Mutating a minibinder against a YCII-related domain-containing protein

The target is a YCII-related domain-containing protein from Dacrymycetaceae: MADAAPRRAHIRPKHIAVANKRRASGQIVMGGAILDKAGNMVGSGMVLRAETEEEAWAVIKADHYWANNVWDKEKIIVRPFRINGLPQAQAKL

The starting binder is: SNEEGIAYVAVWKDGSPSGLSIIEVEILFLKEMIRRFKAALKKAGKSKFYEQMIKELKELLKEAEEELAQ

Predicted complex (target, then binder):
């Protein structure tokens, strides 16, 4: 694919809608675009609530940007950390 | 233990020309999240949740910076 930007712009409304839902439920604690010093987007990130790394990856892989190859699937870092006082994320049935 | 939760930092590169490694992108993200949680803590006045979040993200940042330096 020579140009991902039109594909990203086309999919962005669906990506934002899911992200807003996950923020409202508390599943995404915080996140957004990562900018360099010049203001150029160099990546994205999020702080996720998940009980296992498998669950965290399921959230990542359910993203419309994953399904549409907006980001480089080989350039992803996932790091666990412990935090007290998180309300439990609402379970999906 | 009581009330313990697990959270994850997830970071990825998208679409940009090269110039930063994924570790460097992680460092930028962690610094920005720490900044945002510090602002949230200041607005809240007192919050064990925000205090612990900042502490944990600083530990992840230190580890990422150490990895980059090697």
């Amino acid at each position: 694919m020579a140009d991902a930007a039109p594909r990203r712009a086309h999919i962005r409304p669906k990506h934002i809608a899911v992200a807003n839902k996950r923020r409202a439920s508390g599943q995404i604690v915080m996140g957004g675009a990562i900018l360099d010093k010049a203001g150029n987007m160099v990546g994205s990130g999020m702080v996720l609530r998940a009980e296992t790394e498998e669950e965290a990856w399921a959230v990542i892989k359910a993203d419309h940007y994953w399904a549409n190859n907006v980001w480089d699937k080989e350039k992803i870092i996932v790091r666990p950390f412990r935090i007290n006082g998180l309300p439990q994320a609402q379970a999906k049935l | 233990s009581n009330e313990e939760g697990i959270a994850y930092v997830a970071v990825w590169k998208d679409g940009s020309p090269s110039g930063l490694s994924i570790i460097e992108v992680e460092i930028l993200f962690l610094k920005e999240m720490i900044r945002r949680f510090k602002a949230a803590l200041k607005k809240a006045g007192k919050s064990k949740f925000y205090e612990q979040m900042i502490k944990e993200l600083k530990e992840l940042l230190k580890e990422a910076e150490e990895e980059l330096a090697q």

All structures and effects on binding here come from computational prediction, not measurement.

Does Y8I/E26Q damage the interface? The binder's strand residue Y8 lies against target L48, A56, V78 and their neighbors, while its first-helix E26 forms a salt bridge with target R79. No, predicted binding holds, and the starting design remains the parent sequence. The binder shifts, I8 reaches target M46 and I60, and Q26 loses the bridge. New contacts near the binder's N-terminus may offset the losses.

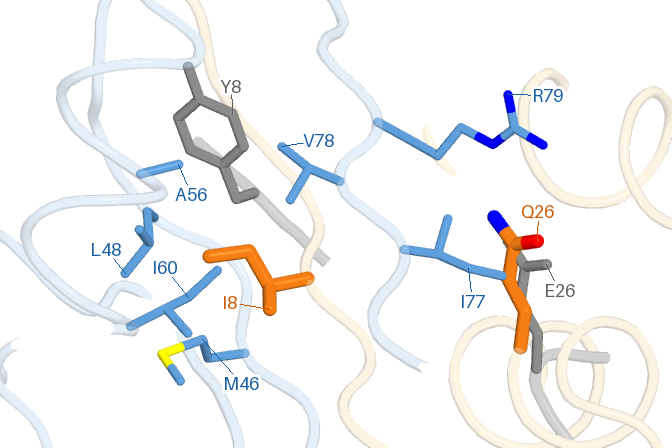
Y8I/E26Q near target M46, L48 and R79, with the old binder overlaid on the new pose, old side chains gray, new ones orange and target residues blue. Only one of the repeated predictions is pictured each time, with dashes for its possible hydrogen bonds; the text follows the consensus of the predictions, so the two can differ.

How does L28D/L60S change binding, when these helical leucines rest on target I34 and F81, respectively? It erodes predicted binding. Both replacements only graze those partners, probably because short polar side chains cover hydrophobic surfaces poorly.

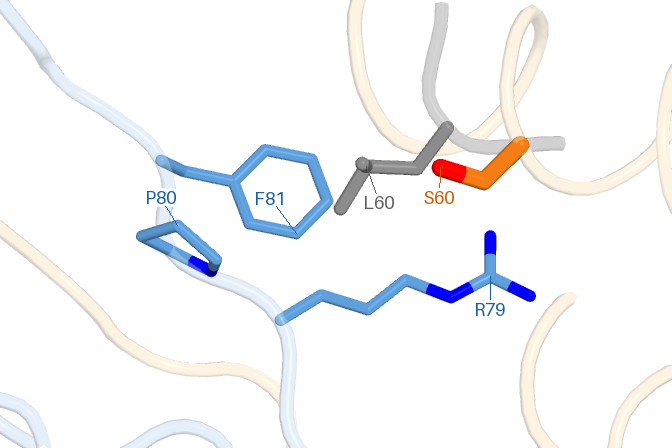
L60S beside target R79, P80 and F81.

Would F29M/R36E be expected to bind better or worse than the parent sequence? In the binder's first helix, F29 covers target I34, G45, M46 and V47, while R36 touches target M30 and hydrogen-bonds to the G31 backbone. Predicted binding is worse. M29 gives up target M46 and V47, and E36 cannot donate the hydrogen bond; either loss could matter.

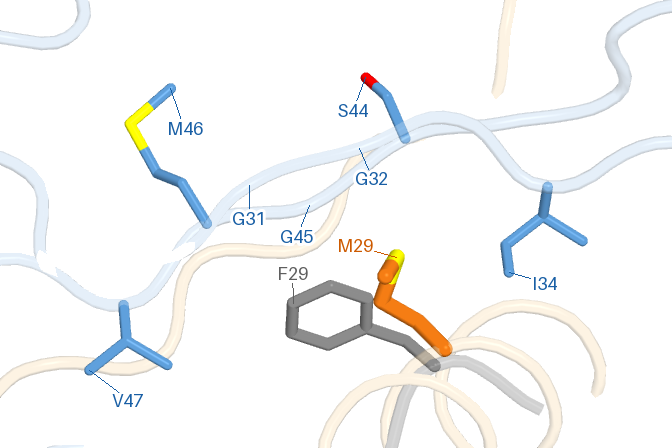
F29M among target G32, I34, G45 and V47.

Would Y8T/A10M be preferred over the parent sequence? Binder Y8 and A10 pair through their backbones with target L48 and M46, and A10 touches target I60. Yes, it is predicted to bind better, and both mutations are carried forward. The strand slides by two residues, pairing binder I6, T8 and M10 with target L48, M46 and S44. M10 reaches target I60, W71 and I76, where its long nonpolar side chain may anchor the new alignment, though this step isolates neither mutation.

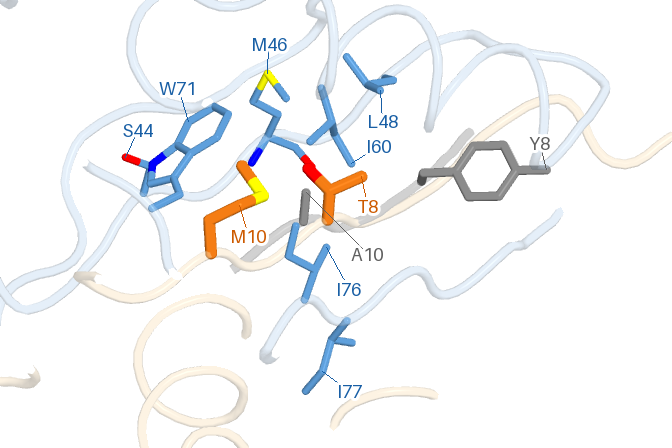
Y8T/A10M near target M46, I60 and W71, with the old binder overlaid on the new pose.

Does T8A/W12Y harm the interface? Binder T8 touches target I60 and hydrogen-bonds to the M46 backbone, while loop residue W12 now lies among target R8, V42, Y65 and W71. No, binding is expected to hold, and the parent sequence stays. A8 retains only backbone pairing, but Y12 keeps most of tryptophan's partners, which may be enough.

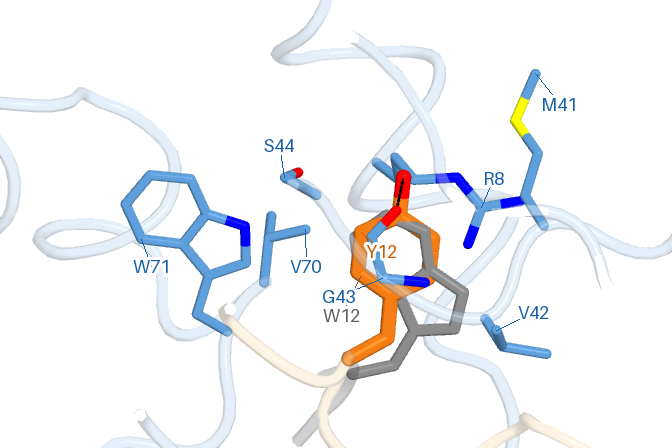
W12Y among target R8, V42, V70 and W71.

What does I6F/W12D do to binding? The binder's strand residue I6 touches target A50, T52, A56 and P80, and W12 lies against target R8 and W71. It boosts predicted binding and becomes the parent sequence. F6 adds target E53 and V78, filling much of the site that binder Y8 once held, while D12 forms a salt bridge with target R8. Broader aromatic packing, charge pairing or both could explain the gain.

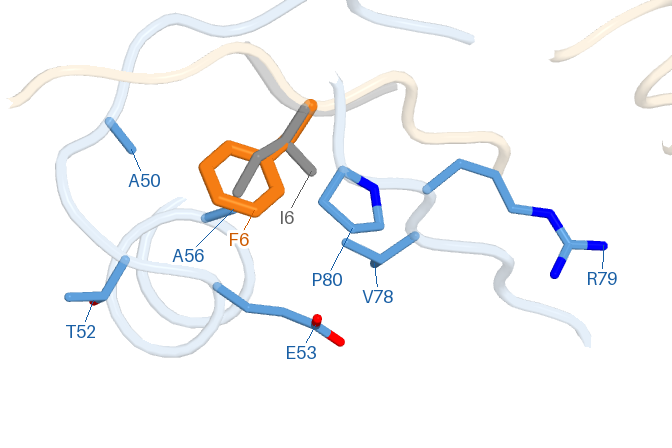
I6F against target A50, E53, V78 and P80.

Is F29M/F37N expected to be a better or worse binder than the parent sequence? Binder F29 spans target I34 and G45 through V47, and F37, on the same helix, covers target V29, M30 and V47. It is predicted to be worse. M29 keeps only target I34 and G45, and N37 just brushes target M30, probably leaving this hydrophobic patch poorly covered.

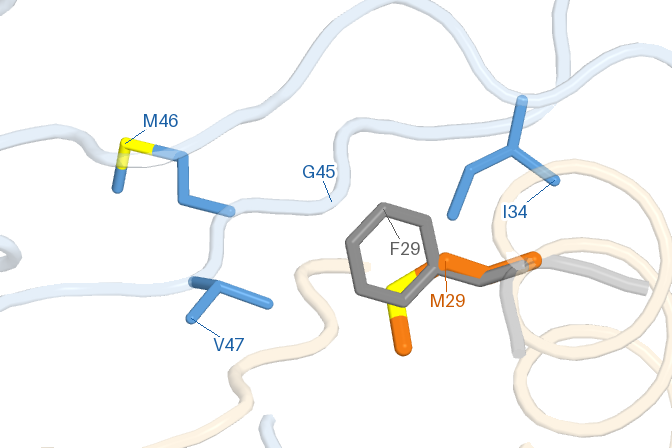
F29M beside target I34, G45, M46 and V47.

Would F29M/R36E be preferred over the current parent sequence, where F29 still covers that patch and R36 still bonds to the target's G31 backbone? No, the parent is predicted to bind far better. M29 now holds only target I34, and E36 again lacks the hydrogen bond, suggesting a loosened first helix.

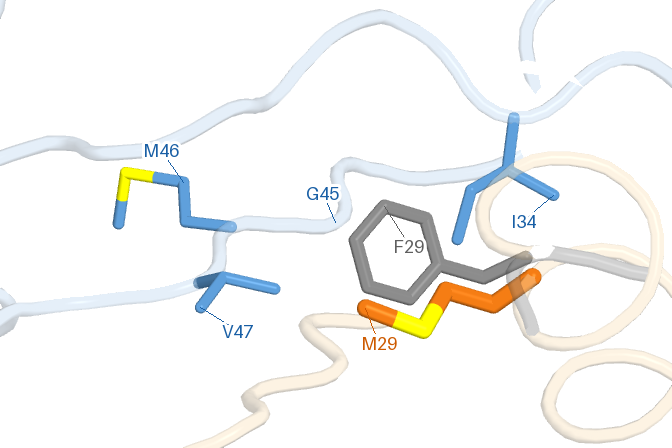
F29M with target I34 and G45 through V47.

Does E3K/F29W damage the interface? The binder's loop residue E3 forms a salt bridge with target R49, and F29 reaches target M46 and V47. Yes, predicted binding suffers greatly. K3 loses the bridge and touches target N84, while W29 trades target M46 and V47 for G31 and G32. The reversed charge and the bulkier ring are both plausible causes.

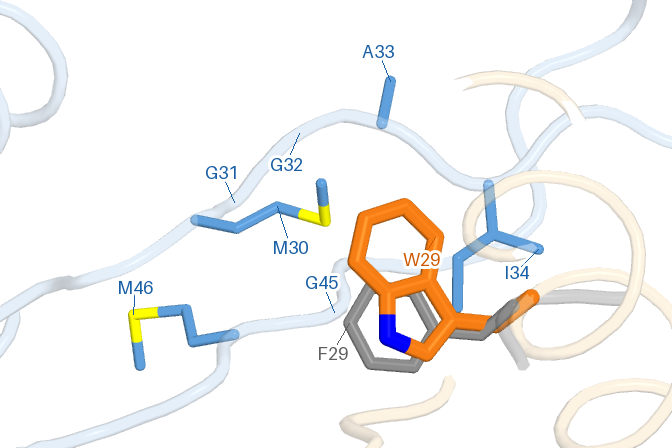
F29W near target G31, G32, I34 and G45.

How does V11N/F29N affect binding? The binder's strand residue V11 makes backbone bonds with target D72 and K75, while F29 covers the patch around target V47. It sharply erodes predicted binding. N11 keeps valine's contacts, whereas N29 retains only target I34. That points toward the lost ring, although asparagine also suits a strand less well than valine.

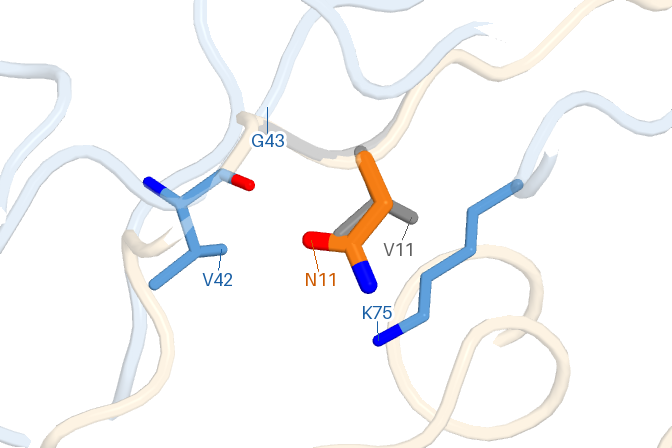
V11N beside target V42, G43 and K75.

Would V11L/F49Y be expected to bind better or worse than the parent sequence? Binder V11 rests on target K75, and second-helix F49 nestles among target V29, L86, P87 and Q88. Predicted binding is far worse. L11 keeps its contacts and adds target V42, but Y49 retains only target Q88. The added hydroxyl may fit poorly in this largely nonpolar site.

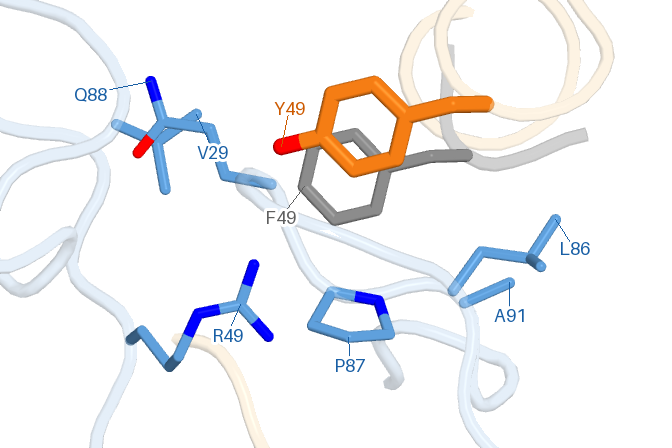
F49Y near target V29, L86, P87 and Q88.

Would P17K/E26V be favored over the parent sequence? The binder's loop residue P17 grazes target N40, and E26 touches target I77 and bridges to R79. No, the parent is expected to bind far better. K17 has no lasting partner, and V26 keeps only target I77. Since Y8I/E26Q tolerates losing that bridge, valine's poor helix preference or a loop loosened without proline may contribute.

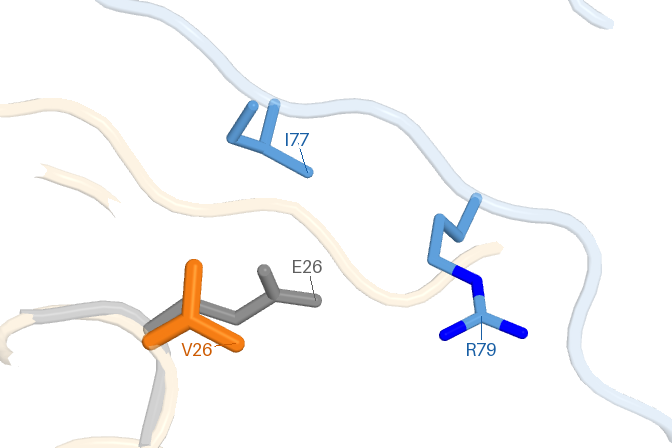
E26V beside target I77 and R79.

Does S16K/Y50P hurt the interface, given that loop residue S16 touches target V42 and second-helix Y50 skims target A91? Yes, predicted binding falls steeply. Neither replacement keeps a stable contact, and binder F37 and F49 lose some packing. Proline may distort the helix and displace its neighbors.

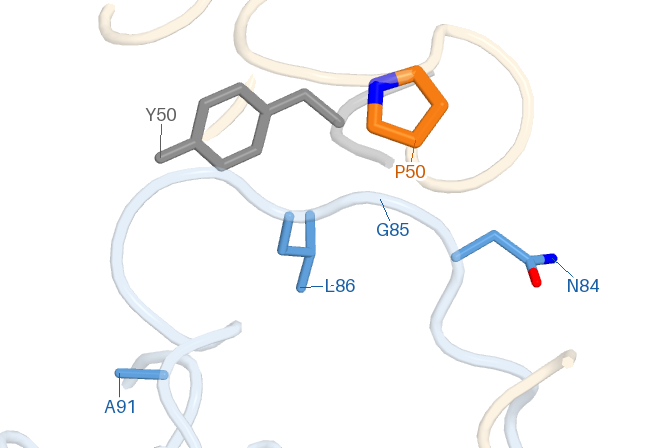
Y50P near target N84, L86 and A91.

How does Y50A/E67D change binding? Binder Y50 only brushes target A91, while E67, late in the second helix, forms a salt bridge with target R79. It weakens predicted binding. Neither new residue steadily engages the target. Aspartate may be too short for the bridge, and alanine may give the binder's fold less support.

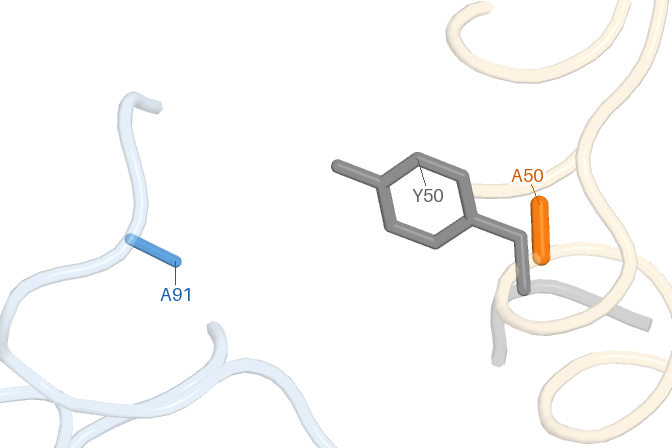
Y50A beside target A91.

Is F6V/F49H expected to bind better or worse than the parent sequence? Binder F6 fills the site around target A56, V78 and P80, and F49 covers target V29 and L86 through Q88. Predicted binding is worse. V6 keeps its backbone pairing but packs against only target A56 and P80, while H49 touches target G85 and P87. Reduced hydrophobic coverage at either site is a likely cause.

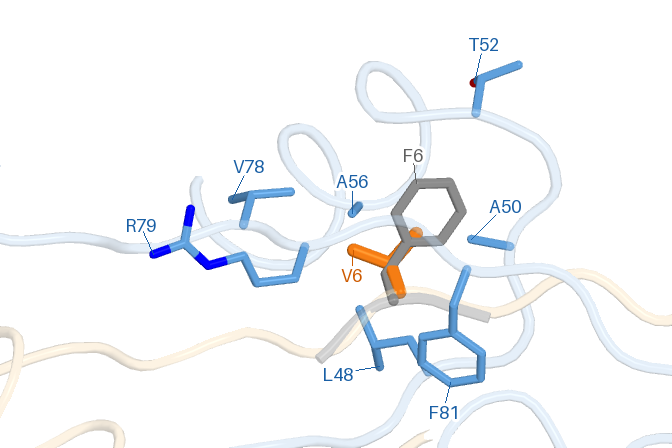
F6V among target L48, A50, A56 and V78.

Would D14N/M33P be preferred over the parent sequence, whose loop residue D14 touches target D3 and whose first-helix M33 lies on target M30 and V47? No, the parent is predicted to bind far better. N14 bonds to the target's M1 backbone, but binder P33 and F29 both lose target V47, consistent with proline disrupting their helix.

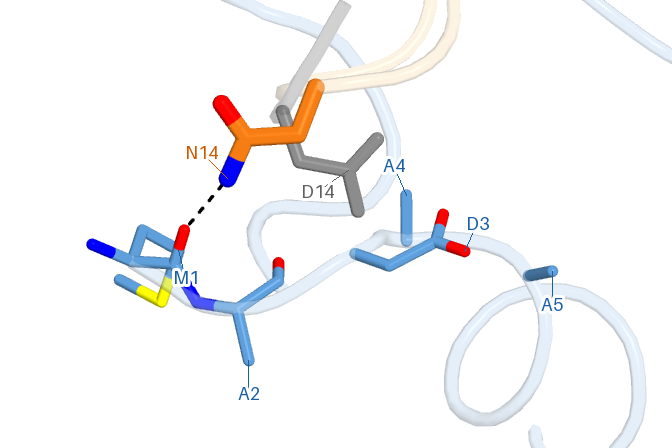
D14N near target M1 through A5.

Does E4D/E56M damage the interface? The binder's strand residue E4 pairs with the target's A50 backbone, and second-helix E56 rests on target F81 and R82. Yes, predicted binding suffers. The binder shifts, D4 pairs with target I83 and sits near target E51, and M56 loses target R82. Repulsion between the acids, or the accompanying loss of binder E3's salt bridge, may be responsible.

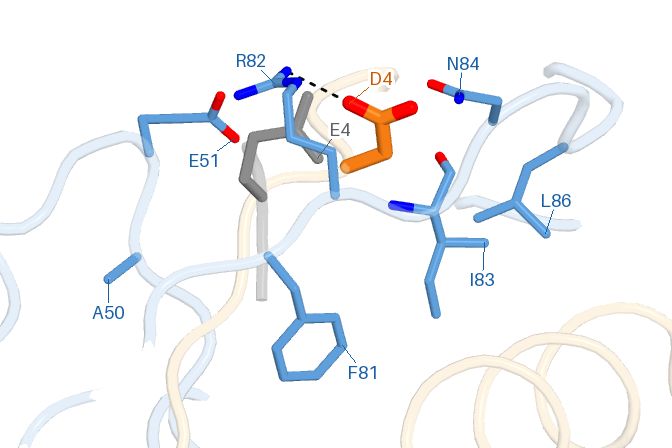
E4D near target A50, E51, I83 and L86.

The best design carries I6F/Y8T/A10M/W12D and is predicted to bind far better than the start, with a confidently modelled interface: SNEEGFATVMVDKDGSPSGLSIIEVEILFLKEMIRRFKAALKKAGKSKFYEQMIKELKELLKEAEEELAQ

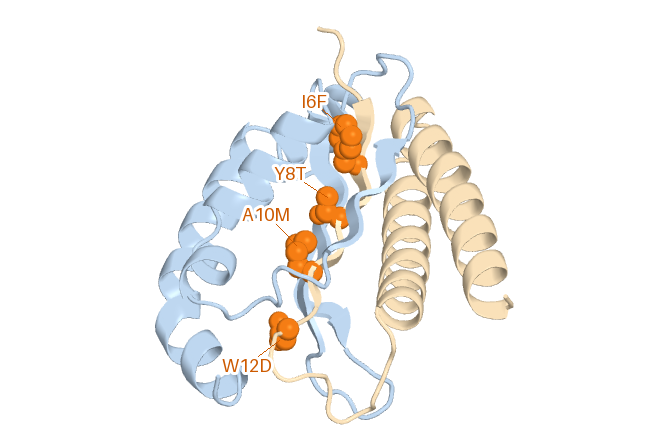
The final complex, with the target pale blue, the binder pale orange and side chains that differ from the start as orange spheres.

The predictions favor a binder strand that pairs with target backbone along both edges, with an aromatic ring at position 6, a small residue at 8 and methionine at 10 reaching target I60, W71 and I76. At its ends, acidic binder residues 3 and 12 complement target R49 and R8.

On the helices, they favor hydrophobic F29, M33 and F37 over target M30, I34 and V47, F49 against target L86, and L60 against target F81. Binder R36 supplies a hydrogen bond, and E26 and E67 pair with target R79. Because mutations come in pairs, individual preferences remain inferences, but the predictions argue against replacing F29, shrinking or adding polarity to the helices' hydrophobic contacts, putting proline within a helix, and bringing like charges together.